# Recognition of a Holliday junction resolvase by an antibody Fv

The target is a Holliday junction resolvase, an enzyme that cleaves four-way DNA junctions. The site considered here combines helical surface, a loop and a strand near the end of the chain, and it mixes nonpolar side chains with polar and charged ones.

Target sequence, possibly a single domain: MMAWRKQVTDYVKNNYDGPYFDDSIKNDVTFYLKAPKLMSKKPSERARDKTKQKYQDYINERLYVPNKPDLDNLEKALYDSISKAEIVWIDDNIIVEHTTRKIYSPNPRIEVEIKEL

Starting Fv: VH: QVQLVQSGAEVKKPGASVKVSCKAFGYTSTGHGIHWVRQAPGQGLEWVGWIRRYNGNTNYAQKFQGRVTMTRDTSISTAYMELSRLRSDDTAVYYCARPSGYYIFPPRWDYWGQGTMVTVSS VL: DIQMTQSPSSVSASVGDRVTIACRASQSIYNFLNWYQQRPGKAPQLLIYAATGLESGVPSRFSGSGSGTDFTLTINSLQPEDFATYYCQQDFSRTKTFGGGTKLEIK

Co-folded model of the target and the binder:
Amino acid sequence: MMAWRKQVTDYVKNNYDGPYFDDSIKNDVTFYLKAPKLMSKKPSERARDKTKQKYQDYINERLYVPNKPDLDNLEKALYDSISKAEIVWIDDNIIVEHTTRKIYSPNPRIEVEIKEL
Amino acid sequence: QVQLVQSGAEVKKPGASVKVSCKAFGYTSTGHGIHWVRQAPGQGLEWVGWIRRYNGNTNYAQKFQGRVTMTRDTSISTAYMELSRLRSDDTAVYYCARPSGYYIFPPRWDYWGQGTMVTVSS
Amino acid sequence: DIQMTQSPSSVSASVGDRVTIACRASQSIYNFLNWYQQRPGKAPQLLIYAATGLESGVPSRFSGSGSGTDFTLTINSLQPEDFATYYCQQDFSRTKTFGGGTKLEIK
């Protein structure tokens, strides 16, 4: 878990190219998480249509993650990691509105959009 | 749609300087800064440096440190790369590129200029 | 600057073949690795981002794998349009770095 946080902090320190936020902001966050091997395996052409559709939904990033890790723990870890870079916002307490989700993806990543209010 | 348009081809003598421009068109108040990448004839891609959109800070590849300066004029959405003390091995096509994406995840380098040929010959 | 070592420098293959191209970073870049295709006389085109993400419009025969220092681009069932030069590129550090390129030629 600590390596994930350092990865975010280091990336932000190296690459952040946005304003330094010091007033109310809105965050939109998506955690794209690695799927289990069974879900990520491409079905055969003879598989049932339902199985093929679920795989297509996975590829199109439409399947939510209804289990661990907890979304609130992920979001807290993310905001702490961004704050530690010291170049994005004065304090994460200025986040007054947020939307967060976790989704299975063949391409694990984190997307954050920040808007001033 | 985003489009990057670069200045025209340049022919220079060794020891001179060249300044290449890259003007951005289209909606893009949310874009990233501008990267510069060059390619000598028959050779691979070589990253030169970048200038950040919001604060104008720069980073240059070690090879070019001391010879390159990147600037911008935000009022006309234009970035510049100036390379000094030119040598024949600076002969290359120079591309500008602007990554897209949200602030905190790896941007996608999906917008490239058409390239500017810079020829350095005696 | 982070060194990016790409191998092989060239490969000769036939339509229908599977090709694997390797890229190694001199230090961990986590998953901040891109792959590009470049056709002669054209600007590079993004194929893969974040080591494994397929850019919109890129055929599913292309795939990326790896993390840390070792990365692979795989092209399954080569098509005539795939004969081009391929570059890896790290996008982790303040200074970016391209690999030396792999020229894929028709056999």

The binding effects and structures described here are all predictions, as none of these antibodies has been made or assayed. Binder residues carry H: for the heavy chain or L: for the light chain, and target residues have no prefix. Numbering runs sequentially along each chain. Each candidate is built on the running best, initially the starting Fv, and compared with it.

## L:F92->E and L:K96->N

Both changes lie in CDR-L3. L:F92 rests against D10 and Y11 while its backbone hydrogen-bonds to N14 and N15, and L:K96 also bonds to N15. The candidate ranks far worse and is discarded.

The glutamate only grazes Y11 and N15, the asparagine finds no lasting partner, and the Fv shifts on the target. Putting a carboxylate near D10 in place of an aromatic ring is plausibly costly, as is losing the lysine's bond, but the two effects cannot be separated.

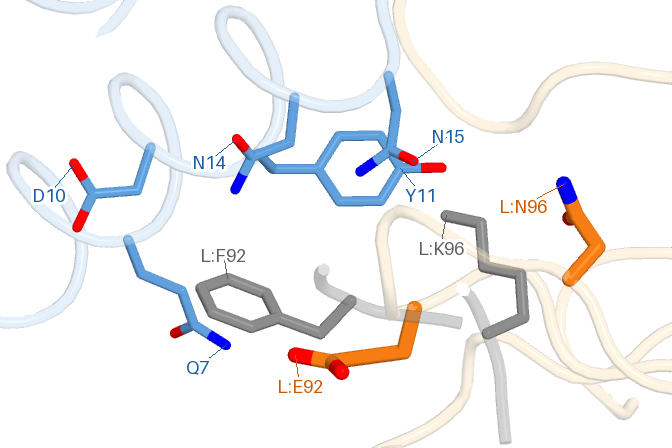
L:F92->E and L:K96->N beside Q7, D10, Y11, N14 and N15, with old side chains gray, new ones orange and target residues blue. Each close-up shows one of several predicted models, with close polar atoms joined by dashes; the text goes by what most predictions agree on, which may be fewer bonds.

## H:P107->I

This proline in CDR-H3 makes only glancing contact with Y11. Its replacement by isoleucine is predicted to be beneficial, and the candidate becomes the running best.

The isoleucine touches Y11 just as lightly. Elsewhere, H:F105 gains a backbone-to-backbone hydrogen bond with V112, and L:T52 settles against N107. The benefit may be indirect, with removal of the proline ring letting this version of the loop meet the target strand more easily.

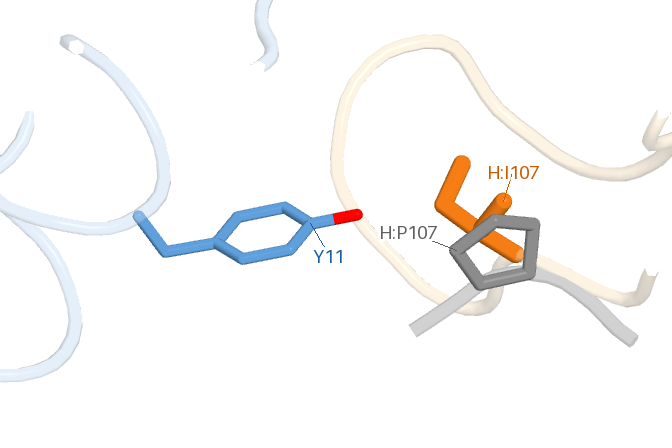
H:P107->I beside Y11.

## H:T28->N

H:T28, in CDR-H1, has no persistent contact with the target. Asparagine here is predicted to weaken binding, so threonine stays.

The new side chain is equally disengaged, although H:W50 gains contact with D17. The contacts do not explain the loss.

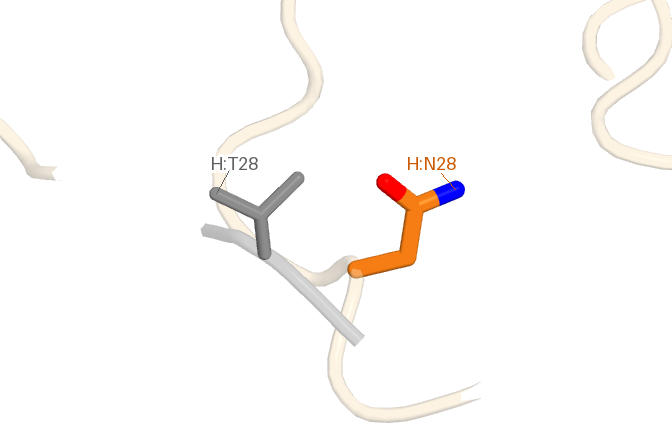
H:T28->N, with no target residue near enough to be drawn.

## H:P106->F and L:F32->Y

H:P106 in CDR-H3 lies against E111, and L:F32 in CDR-L1 against Q7 and Y11. Together the changes are predicted to strengthen binding, and both are carried forward.

H:F106 now packs against R109, while L:Y32 keeps the contact with Y11. The Fv shifts, bringing H:W50 onto Y16 and D17 as H:R52 and H:R53 give up contacts with D17. An aromatic face is a good partner for arginine, which may contribute, but the tyrosine and the new pose could share the credit.

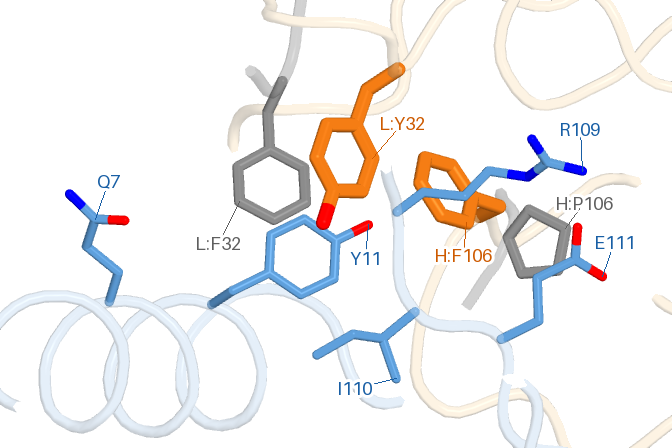
H:P106->F and L:F32->Y with Q7, Y11, R109, I110 and E111.

## L:G53->S

L:G53 in CDR-L2 has no regular partner on the target. Adding a serine side chain is predicted to be neutral, and the running best keeps glycine.

Serine forms a hydrogen bond to R109, while the bond from H:Y102 to E116 disappears. These may offset each other, or the new bond may offer little over bonding to water.

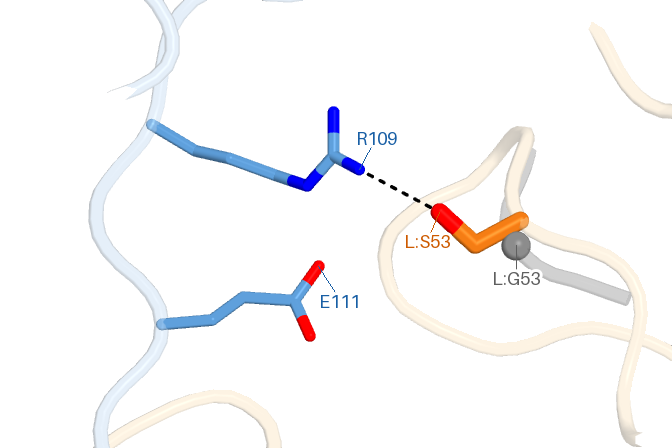
L:G53->S near R109 and E111.

## H:F105->V and H:F106->I

In CDR-H3, H:F105 sits among V8, Y11, L78, I110 and V112, and H:F106 leans on R109. Exchanging both rings for branched aliphatic side chains is predicted to be strongly deleterious, and neither change is kept.

Isoleucine still meets R109, but valine retains only I110. Valine is probably too short to span this hydrophobic patch between the helices and the strand, though this candidate alone cannot apportion the loss.

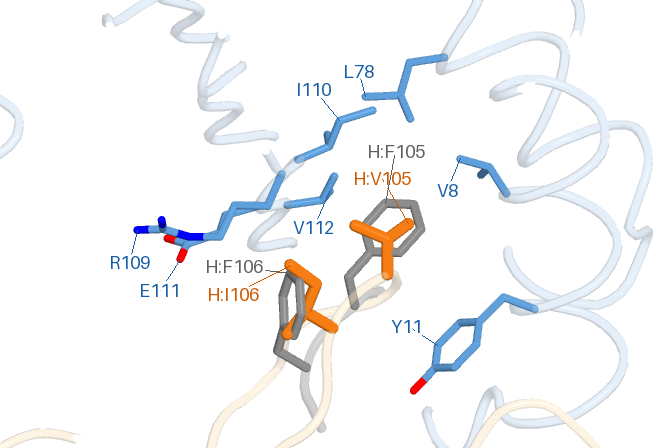
H:F105->V and H:F106->I among V8, Y11, L78, R109, I110 and V112.

## H:R53->M and H:I107->P

H:R53 in CDR-H2 lies along G18 and P19, and H:I107, in the current pose, touches N15 and D17. The candidate ranks about level with the running best and does not replace it.

Methionine makes no sustained contact, and the restored proline merely brushes Y11. H:R52 rearranges to touch Y16 and D17 and bond to the G18 backbone, which may compensate. The earlier advantage of isoleucine over proline may therefore depend on the surrounding sequence.

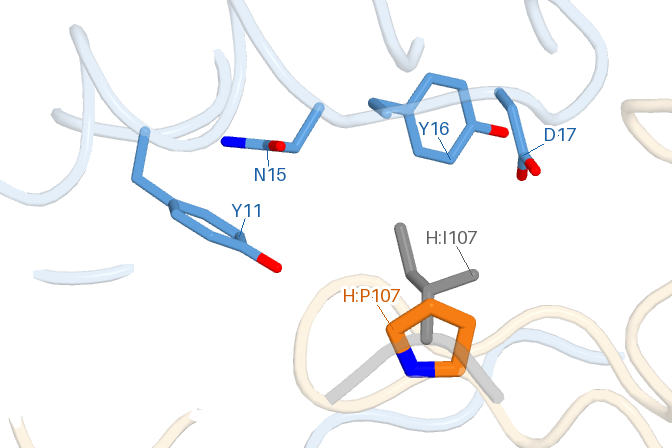
H:I107->P near Y11, N15, Y16 and D17.

## H:Y103->H and L:R94->N

H:Y103 in CDR-H3 rests on E113, and L:R94 in CDR-L3 both touches and hydrogen-bonds to N14. With these changes the Fv ranks worse, so they are dropped.

Histidine has no stable hold on the target, and asparagine stays against N14 without the hydrogen bond. Both side chains are shorter than those they replace, and lost reach at either position could explain the result.

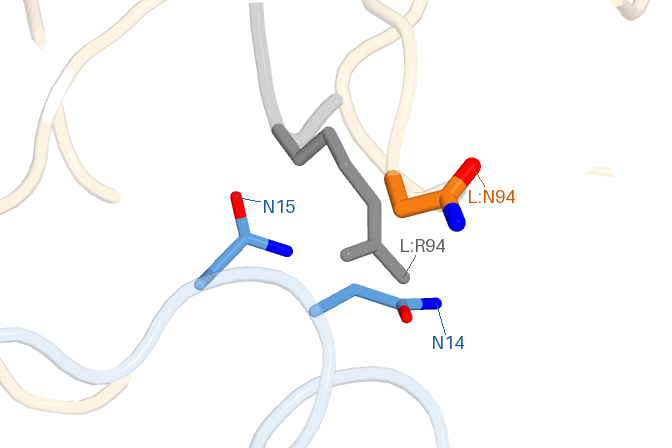
L:R94->N beside N14 and N15.

## H:R52->D

From CDR-H2, H:R52 hydrogen-bonds to the backbone of K13, N14 and Y16. Reversing its charge leaves predicted binding about the same, and the running best is unchanged.

Aspartate keeps none of these bonds, and H:W50 loses N15 and Y16, although H:I107 picks up Y16. Such tolerance is hard to read from the contacts. Perhaps the arginine's bonds only just repay the cost of desolvating and ordering a long, charged side chain.

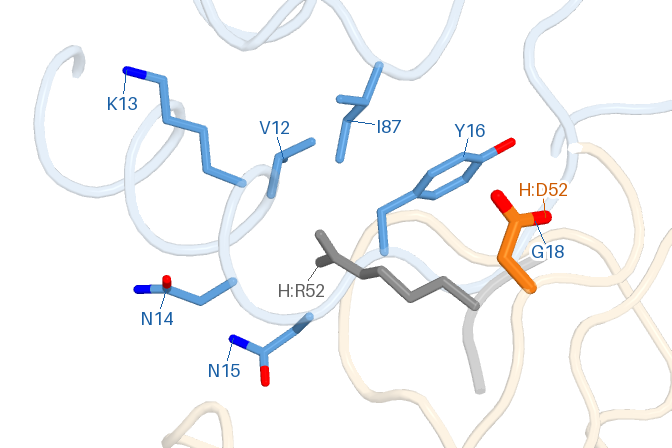
H:R52->D with V12, K13, N14, N15, Y16, G18 and I87.

## H:Y103->K and L:Y32->R

Here basic residues replace two tyrosines, H:Y103 against E113 and L:Y32 against Y11. Binding is predicted to weaken greatly, and both tyrosines stay.

Lysine forms no salt bridge to E113 and only skims Y16 and V112, while arginine remains against Y11. A nearby acid is thus no assurance that an added positive charge will pair with it. Broad aromatic surfaces may fit better, although the cost of each change is unresolved.

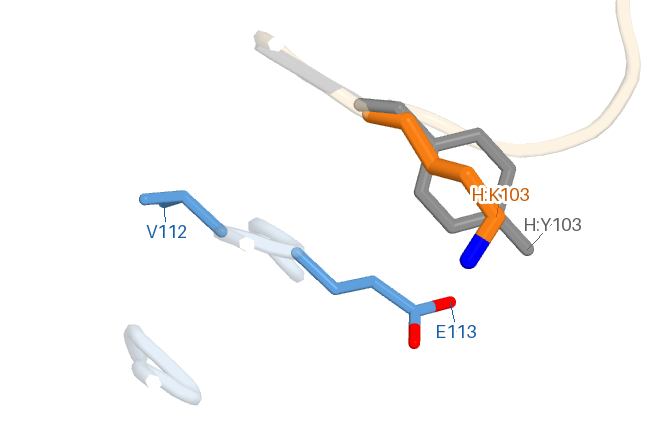
H:Y103->K beside V112 and E113.

## H:F106->P and H:I107->P

This candidate restores the starting CDR-H3 while keeping L:Y32. Beforehand, H:F106 contacts R109, and H:I107 contacts N15 and D17. The reversion is predicted to be deleterious and is not adopted.

The pose moves, with H:P106 against Y11 and H:P107 scarcely reaching it, and H:W50 leaves Y16 and D17. L:Y32 alone therefore does not reproduce the predicted gains. Since H:P107 is tolerated alongside H:F106 and H:M53, loss of the phenylalanine is the likelier cause.

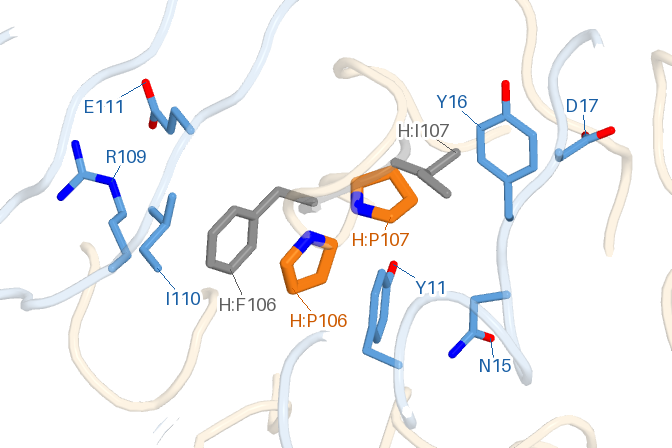
H:F106->P and H:I107->P with Y11, N15, D17, R109 and E111.

## H:Y54->V

H:Y54 in CDR-H2 covers P19, Y20 and I87, and its backbone bonds to that of G18. Valine is predicted to be neutral here, and the running best retains tyrosine.

The smaller residue preserves all these contacts and adds Y16. The position seems to need only the backbone bond and some nonpolar surface, which either residue supplies.

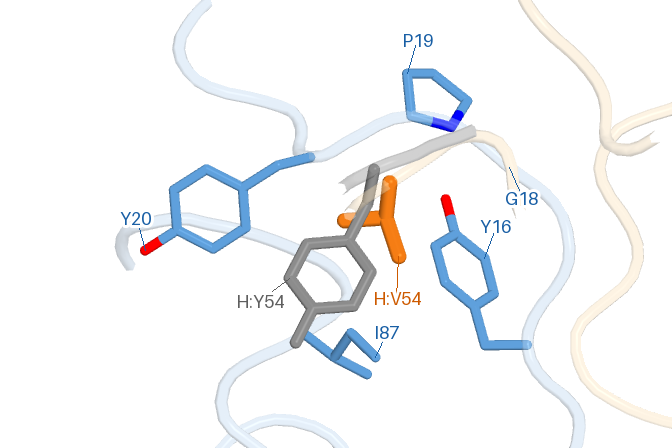
H:Y54->V among Y16, G18, P19, Y20 and I87.

## H:F105->V

The ring that contacts V8, Y11, L78, I110 and V112 is now replaced on its own, with H:F106 intact. This candidate ranks worse and is set aside.

Valine reaches V8 and I110 but loses Y11, L78 and V112, supporting the inference that the patch needs bulk as well as hydrophobicity. The predicted loss is milder than when H:F106->I accompanies it, suggesting that the neighboring ring also contributes.

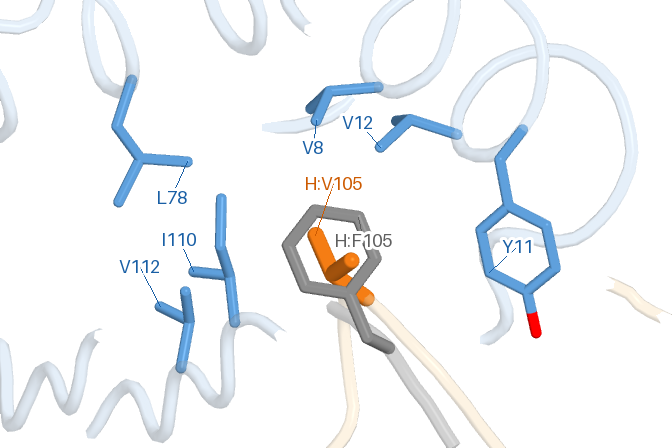
H:F105->V among V8, Y11, V12, L78, I110 and V112.

## H:Y103->N

The tyrosine lying against E113 is changed alone to a small amide. The change is predicted to weaken binding and is not kept.

Asparagine touches E111 and hydrogen-bonds to the V112 backbone, but it leaves E113. Histidine and lysine also lose that contact, so packing of the tyrosine along the glutamate may be worth more than the new polar bond.

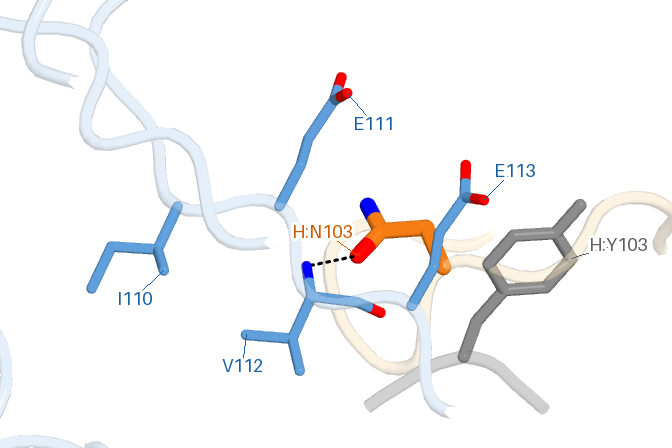
H:Y103->N beside I110, E111, V112 and E113.

## The design with H:P106->F, H:P107->I and L:F32->Y

The best design overall carries these three changes. It ranks far better than the starting Fv, and its interface is predicted with confidence.

Final Fv: VH: QVQLVQSGAEVKKPGASVKVSCKAFGYTSTGHGIHWVRQAPGQGLEWVGWIRRYNGNTNYAQKFQGRVTMTRDTSISTAYMELSRLRSDDTAVYYCARPSGYYIFFIRWDYWGQGTMVTVSS VL: DIQMTQSPSSVSASVGDRVTIACRASQSIYNYLNWYQQRPGKAPQLLIYAATGLESGVPSRFSGSGSGTDFTLTINSLQPEDFATYYCQQDFSRTKTFGGGTKLEIK

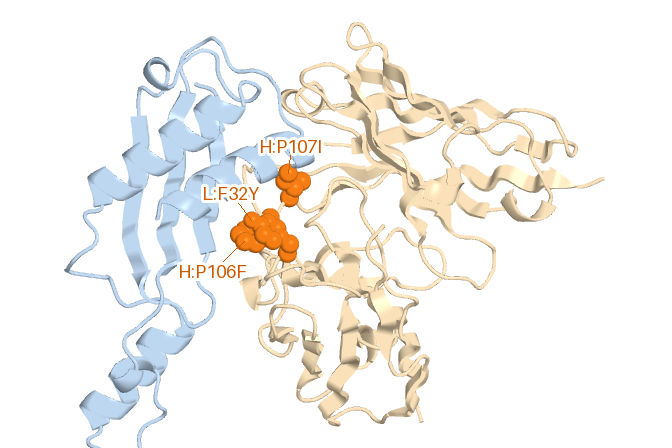
The final complex, with the target pale blue, the binder pale orange and side chains that differ from the start as orange spheres.

## What this target wants from a binder

The predictions favor an aromatic, hydrophobic CDR-H3 laid along the target strand. Backbone bonds join H:Y102 to I114 and H:I104 to V112, although neither binder position is varied here. The clearest preferences are for a large nonpolar ring at H:105, reaching from V8 and Y11 to L78, I110 and V112, and for tyrosine at H:103 against E113. Phenylalanine at H:106 against R109, with isoleucine at H:107, is favored over a pair of prolines.

At the helix, the favored arrangement places the aromatic L:Y32 and L:F92 against Y11, with the long hydrogen-bond donors L:R94 and L:K96 reaching N14 and N15. The evidence for these comes only from paired changes. CDR-H2 appears more permissive, accepting aspartate at H:52 or valine at H:54.

The predictions argue against shrinking the CDR-H3 rings, trading interface aromatics for charged residues, or placing asparagine at H:28. They also give little reason to pursue an extra hydrogen bond at the expense of existing packing.